Editing an antibody Fv against a GNAT family acetyltransferase

The target, a GNAT family acetyltransferase from Bacillota: MEDNMESIHESKNKFYIGVNEDEPIGLLNYHIEKDNLVIEHVYVTKALRGQELGVKLVERAVTYARENKLKIISNCSYADKVLTENNVYQDVL

The starting Fv (chains H: and L:, each numbered sequentially; target residues carry no prefix): VH: QVQLVQSGAEVKKPGASVKVSCKAFGYTFTSDFIHWVRQAPGQGLEWVGWINPYNGRTKYAQKFQGRVTMTRDTSISTAYMELSRLRSDDTAVYYCARDPGIEGGQIFDVWGQGTMVTVSS VL: DIQMTQSPSSVSASVGDRVTIACRASQDISDYLNWYQQRPGKAPQLLIYAADSLESGVPSRFSGSGSGTDFTLTINSLQPEDFATYYCQQVLLIPLTFGGGTKLEIK

In silico complex, binder last:
Amino acid sequence: MEDNMESIHESKNKFYIGVNEDEPIGLLNYHIEKDNLVIEHVYVTKALRGQELGVKLVERAVTYARENKLKIISNCSYADKVLTENNVYQDVL
Amino acid sequence: QVQLVQSGAEVKKPGASVKVSCKAFGYTFTSDFIHWVRQAPGQGLEWVGWINPYNGRTKYAQKFQGRVTMTRDTSISTAYMELSRLRSDDTAVYYCARDPGIEGGQIFDVWGQGTMVTVSS
Amino acid sequence: DIQMTQSPSSVSASVGDRVTIACRASQDISDYLNWYQQRPGKAPQLLIYAADSLESGVPSRFSGSGSGTDFTLTINSLQPEDFATYYCQQVLLIPLTFGGGTKLEIK
């Protein structure tokens, strides 16, 4: 359980948690627009909500943005809250 | 007790602007988002946008982009929505609603009482 | 934008009846769907979030179901206080669109 929850995989325009990308237990969808990583939504399977899986997905997007010299824009209130309530992400905002 | 209290009804002429306030009580104002939703008389609900009171960031429905401005004053725990270049079809009740920003999606768990804005010649 | 289509637009039913209200999304929204009740002259109130999770204080005769594009709100054993308009709302992607509403009239 914990190993699957800690493993975040990358595929085209998404970061996901789970055995395969077609049935993820957690998912962050994004697209790249110019120099921005735009977060479209964050999904976490209902049974596992409230266990900071969404935070881990947002943090993975931050890592990607830093590595690729991108800024992050969120269209999702959850992701915006995670990014803005902690000063450690200001370099990508 | 968590509560959102809105400013009173407004009557405006076409072309004017209106600014509606939404004062928050009973929670940390900057920790949760405020959404604005409107409802024309006898009609359904229409999402206008959100503001993050922590930093003032906003997102607006495309339909309102360029005419709506959402702001807040954290010193008095109050959010504002200003709509400019009013038309008769902007006549509606305008609601503010709280979104705690959780993984379960955007949930509007507390609503203000609504502010009637009437636009007539 | 994601369009939300509710049906029926209105329904009349008797106390004790079972009523279902349908909501369809124009694209897959997973379980990111809320249901609201709006009594005449009042603000909407959250009934159900995440398609089938009952908000605290909401009577157990209300239930939600569905995932993807097709969702239902069910009221078992209809009560006089259930006279209201019901709205679904997708909460996956902005703009956070609502269905057109279903007005429930009690006979």

Nothing here is measured; every structure and outcome is a computed prediction.

1. Would H:I102G, in CDR-H3, help or hurt the interaction with the target? Prediction: it helps. H:Ile102 only grazes Tyr78, and glycine sits just as lightly against Val42 and Tyr78. Elsewhere, H:Phe33 gains packing on Asn75 and Cys76 and a hydrogen bond from its backbone to Ser77, while H:Asp99 loses a hydrogen bond to Ser77. Removing a bulky, little-used side chain may let its neighbours settle. The edit joins the baseline.

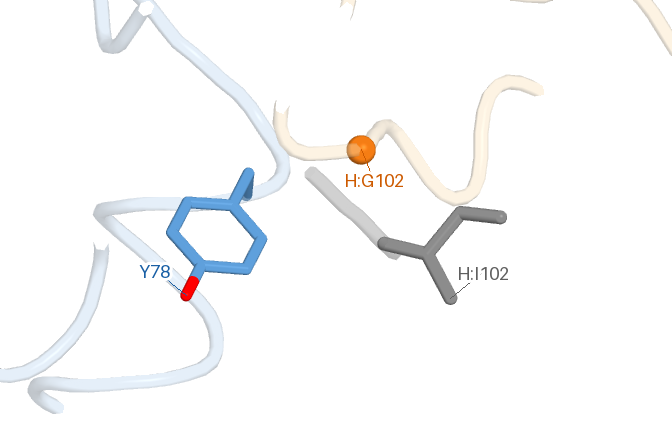
H:I102G beside Tyr78, with the old side chain in gray, the new residue in orange and the target in blue. Here and below, any dashes link polar atoms that lie close in one sampled model; the text counts only contacts that most of the models share.

2. Is the H:Q106R variant worth synthesizing if the goal is tighter binding? Prediction: yes, the expected gain is large. In the baseline, H:Gln106 of CDR-H3 merely brushes Asn75. Arginine forms a salt bridge with Glu40 and hydrogen bonds to the backbones of Glu40 and Asn75, so its length and positive charge seem well matched to this site. H:Ser31 gains packing on Lys81, L:Asp31 trades its salt bridge with Arg49 for contact with Tyr43, and L:Asp52 loses its salt bridge with Lys46. The edit is carried forward.

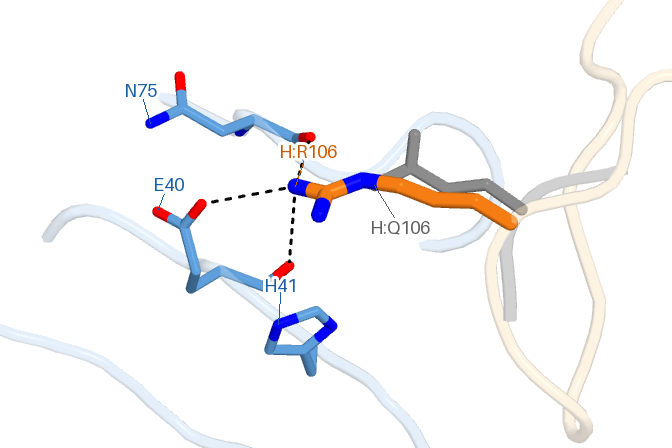
H:Q106R with the target's Glu40, His41 and Asn75.

3. True or false: relative to the baseline, would H:S31H favor binding? Prediction: false; binding looks unaffected. H:Ser31, in CDR-H1, rests against Lys81. Histidine keeps that contact and reaches along the helix to pack on and hydrogen bond with Glu85. The new bond may only replace bonds with water. Serine stays.

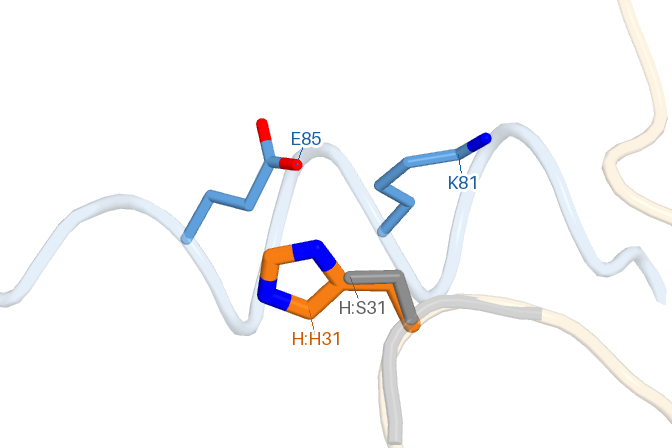
H:S31H near Lys81 and Glu85.

4. Is the H:D99T variant a stronger binder than the baseline? Prediction: no, it is far weaker. H:Asp99, at the start of CDR-H3, hydrogen bonds through its backbone to Ser77. The variant cannot be placed reliably on the target, so its contacts are unknown. Aspartate may support the loop's shape in a way that neutral, branched threonine cannot, but that is conjecture. The edit is dropped.

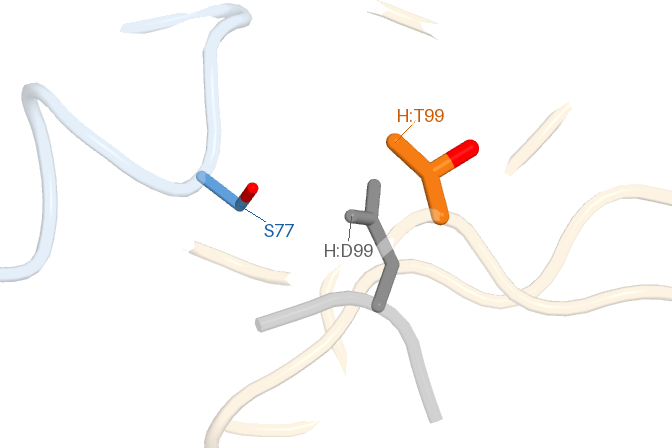
H:D99T beside Ser77.

5. Would H:E103I help or hurt the interaction? Prediction: it hurts badly. H:Glu103, in CDR-H3, lies against Val44, Arg49, Gly54 and Tyr78 and hydrogen bonds to the backbones of Gly50 and Gly54. Isoleucine keeps the main-chain bond with Val44 and most of the packing but loses the glycine contacts, which suggests that the site needs a carboxylate to accept bonds from backbone amides. L:Tyr32 also loses its packing on Tyr43. Glutamate stays.

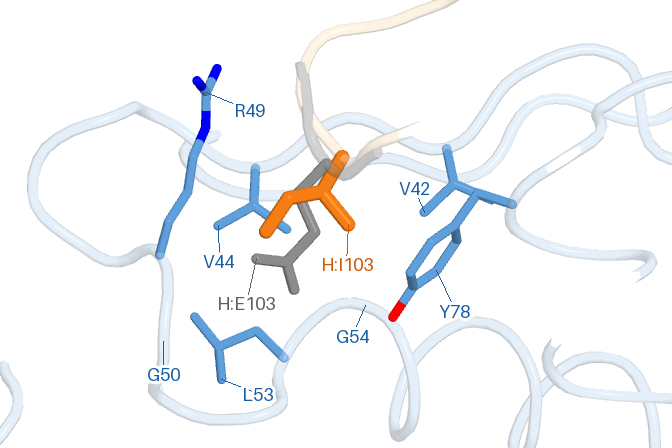
H:E103I among Val44, Arg49, Gly50, Gly54 and Tyr78.

6. Is H:D32H worth making for tighter binding? Prediction: probably not; binding looks unchanged. The salt bridge between H:Asp32 of CDR-H1 and Lys81 gives way to histidine packing on the same lysine, and the backbone bond from H:Pro100 to Lys81 disappears. Either the packing compensates or those polar contacts add little. The baseline stands.

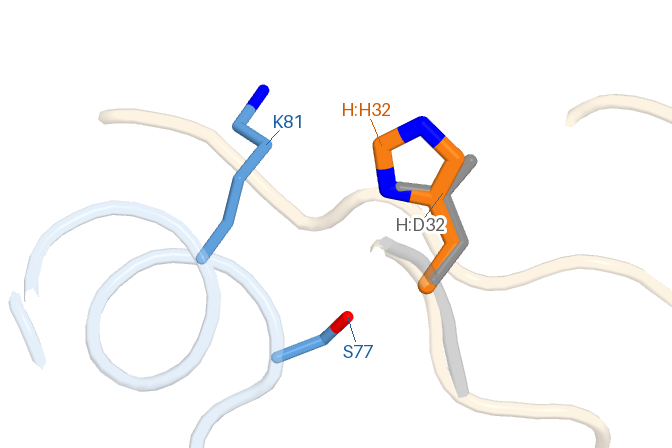
H:D32H with Ser77 and Lys81.

7. True or false: would L:Y49V improve on the baseline's binding? Prediction: false; it stays about the same. The framework residue L:Tyr49 only skims Arg49, and the shorter valine makes no lasting contact with the target. The ring apparently contributes little there. The edit is not kept.

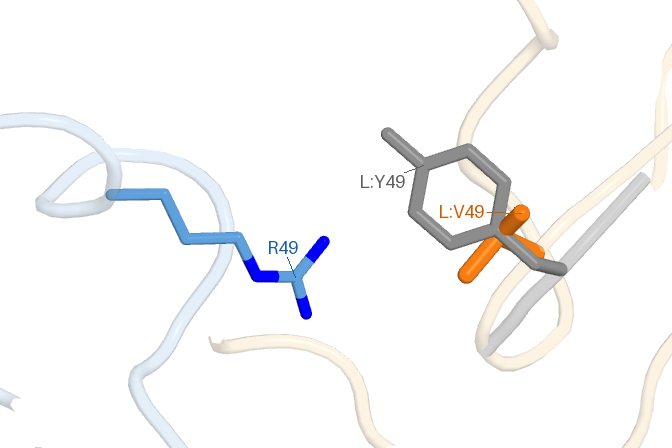
L:Y49V near Arg49.

8. Is the H:G104P variant a stronger binder than the baseline? Prediction: no, it is much weaker. H:Gly104, in CDR-H3, lightly touches Tyr43 and Arg49. Proline packs against Tyr78 instead, while H:Phe33 loses its packing on Asn75 and Cys76. Proline restricts the backbone and lacks an amide hydrogen, so it may disturb a loop shape that glycine permits. Glycine stays.

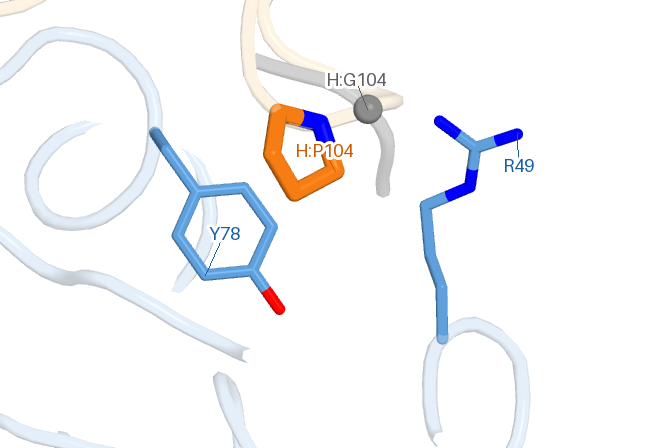
H:G104P with Arg49 and Tyr78, the old binder laid onto the new pose.

9. Would H:R106I help or hurt the interaction? Prediction: it hurts greatly. H:Arg106 pairs with Glu40 and bonds to the backbones of Glu40 and Asn75, whereas isoleucine finds no steady partner. The backbone bonds from H:Phe33 to Ser77 and from L:Asp52 to Lys46 also go. A short, nonpolar side chain seems unable to serve this polar site. The edit is dropped.

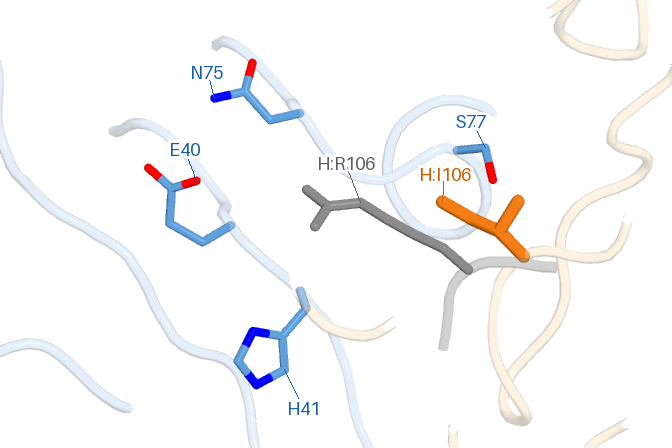
H:R106I with Glu40, His41, Asn75 and Ser77.

10. Is H:P100S worth synthesizing for tighter binding? Prediction: probably not; no real change is expected. Proline and serine at this CDR-H3 position both hydrogen bond to Lys81 through the backbone, which may be why the swap matters little. H:Asp99 gains packing on Ser77 without evident benefit. Proline stays.

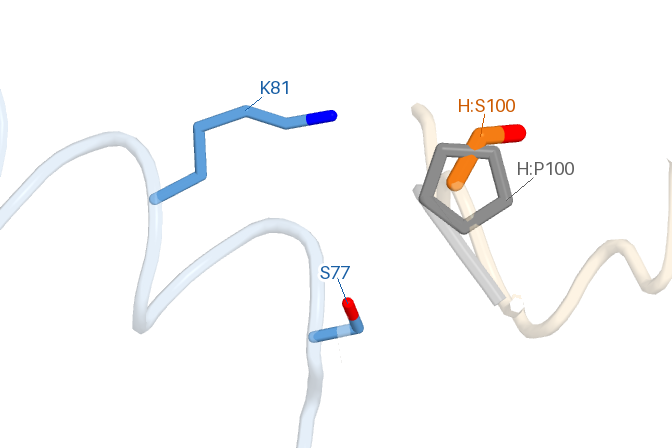
H:P100S near Ser77 and Lys81.

11. True or false: relative to the baseline, would H:G105L favor binding? Prediction: false; it strongly disfavors binding. H:Gly105 grazes Val42, and leucine adds only a glancing touch on Arg49. Around it in CDR-H3, H:Glu103 loses its main-chain bond with Val44 and H:Arg106 loses its salt bridge with Glu40. New bonds from other residues to Leu53, Val42 and Arg49 do not make up the difference. The added bulk probably displaces the loop, and the baseline stands.

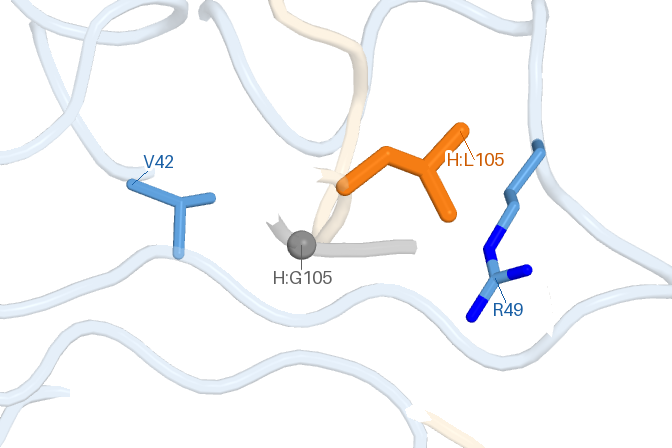
H:G105L beside Val42 and Arg49.

12. Is the H:G104D variant a stronger binder than the baseline? Prediction: no, it is weaker by a wide margin. Where glycine only brushes Tyr43 and Arg49, aspartate forms a salt bridge with Arg49. H:Arg57 also pairs with Glu33, but H:Phe33 and H:Asp99 lose their backbone bonds to Ser77, the latter bonding through its side chain instead. As with proline, replacing glycine seems to alter how the loop sits, at a cost greater than the charge pairs return. The edit is dropped.

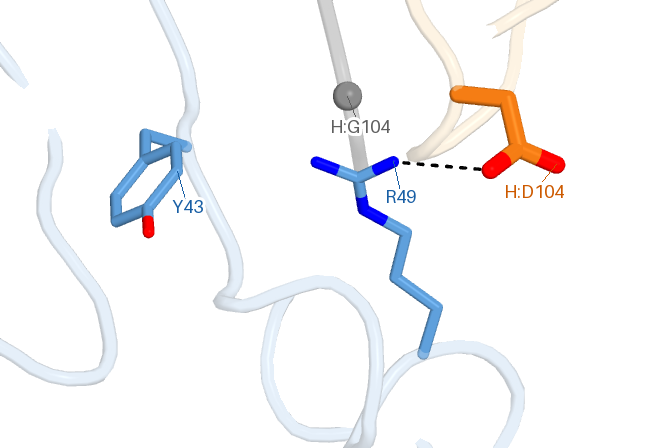
H:G104D with Tyr43 and Arg49.

13. Would H:G104W help or hurt the interaction? Prediction: it hurts, though less than proline or aspartate does. Tryptophan turns glycine's light touch on Arg49 into packing, but L:Tyr32 loses its packing on Tyr43 and L:Asp52 its backbone bond to Lys46. Since the largest replacement does the least harm, glycine's backbone freedom may matter more than its size. Glycine stays.

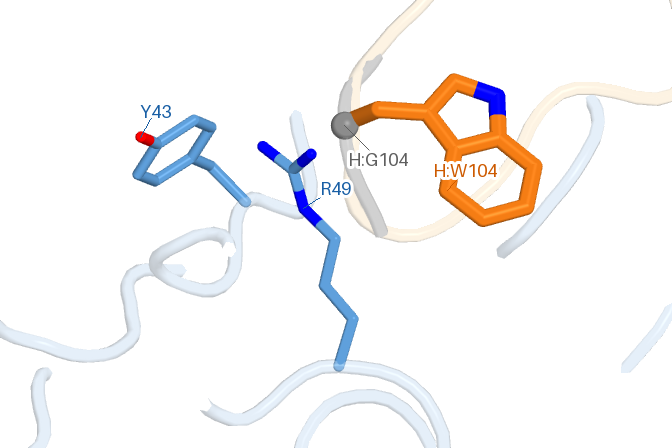
H:G104W beside Tyr43 and Arg49.

14. Is H:R106E worth making for tighter binding? Prediction: no, it probably binds worse. Arginine's links to Glu40 and Asn75 vanish, as expected when an acid replaces a positively charged hydrogen bond donor. The pose shifts, and glutamate packs on Ser77 and bonds to its backbone, while H:Phe33 leaves Asn75 and Cys76 for Lys81. This alternative foothold may explain why the loss is milder than with isoleucine. Arginine stays.

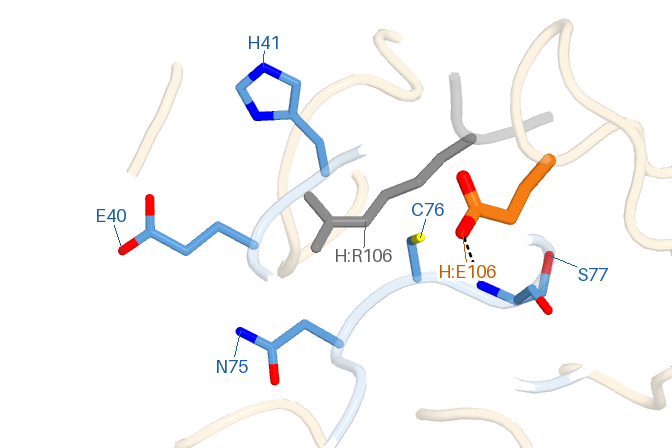
H:R106E among Glu40, His41, Asn75, Cys76 and Ser77.

15. True or false: would H:Y54G bind better than the baseline? Prediction: false; binding is essentially unchanged. H:Tyr54, in CDR-H2, leans on Thr84, and glycine keeps no stable contact with the target. That packing appears dispensable. The edit is not kept.

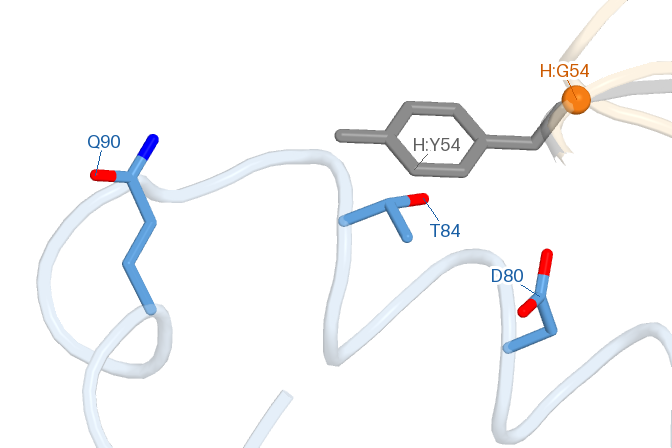
H:Y54G near Asp80, Thr84 and Gln90.

The best design carries H:I102G and H:Q106R and is predicted to bind far better than the start, with a confidently modelled interface: VH: QVQLVQSGAEVKKPGASVKVSCKAFGYTFTSDFIHWVRQAPGQGLEWVGWINPYNGRTKYAQKFQGRVTMTRDTSISTAYMELSRLRSDDTAVYYCARDPGGEGGRIFDVWGQGTMVTVSS VL: DIQMTQSPSSVSASVGDRVTIACRASQDISDYLNWYQQRPGKAPQLLIYAADSLESGVPSRFSGSGSGTDFTLTINSLQPEDFATYYCQQVLLIPLTFGGGTKLEIK

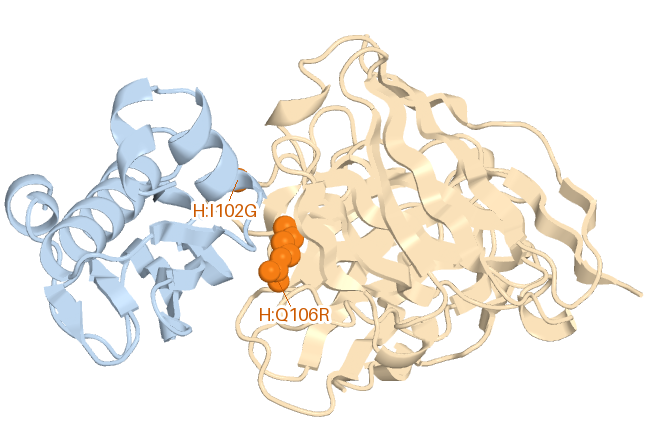
The whole final complex, with the target in pale blue, the binder in pale orange and the side chains that differ from the start as orange spheres.

The predictions favor a binder anchored by polar side chains in CDR-H3. At H:106 they favor arginine, long and positive enough to reach Glu40 and the backbone of Asn75. At H:103 they favor glutamate, which accepts hydrogen bonds from the backbones of Gly50 and Gly54. Isoleucine is very costly at either position. Aspartate is strongly preferred to threonine at H:99, although the contacts do not show why.

Around those anchors, the predictions favor glycine at H:102, H:104 and H:105. Bulky, rigid or acidic residues at H:104 and leucine at H:105 are best avoided, even when they bring new contacts. In the final model, aromatic packing supports the loop, with H:Phe33 on Asn75 to Ser77 and Asp80, and L:Tyr32 on His41 and Tyr43, though no round tests either residue directly. The edits tried at H:31, H:32, H:54, H:100 and L:49 leave predicted binding about the same, so those positions seem to offer more freedom.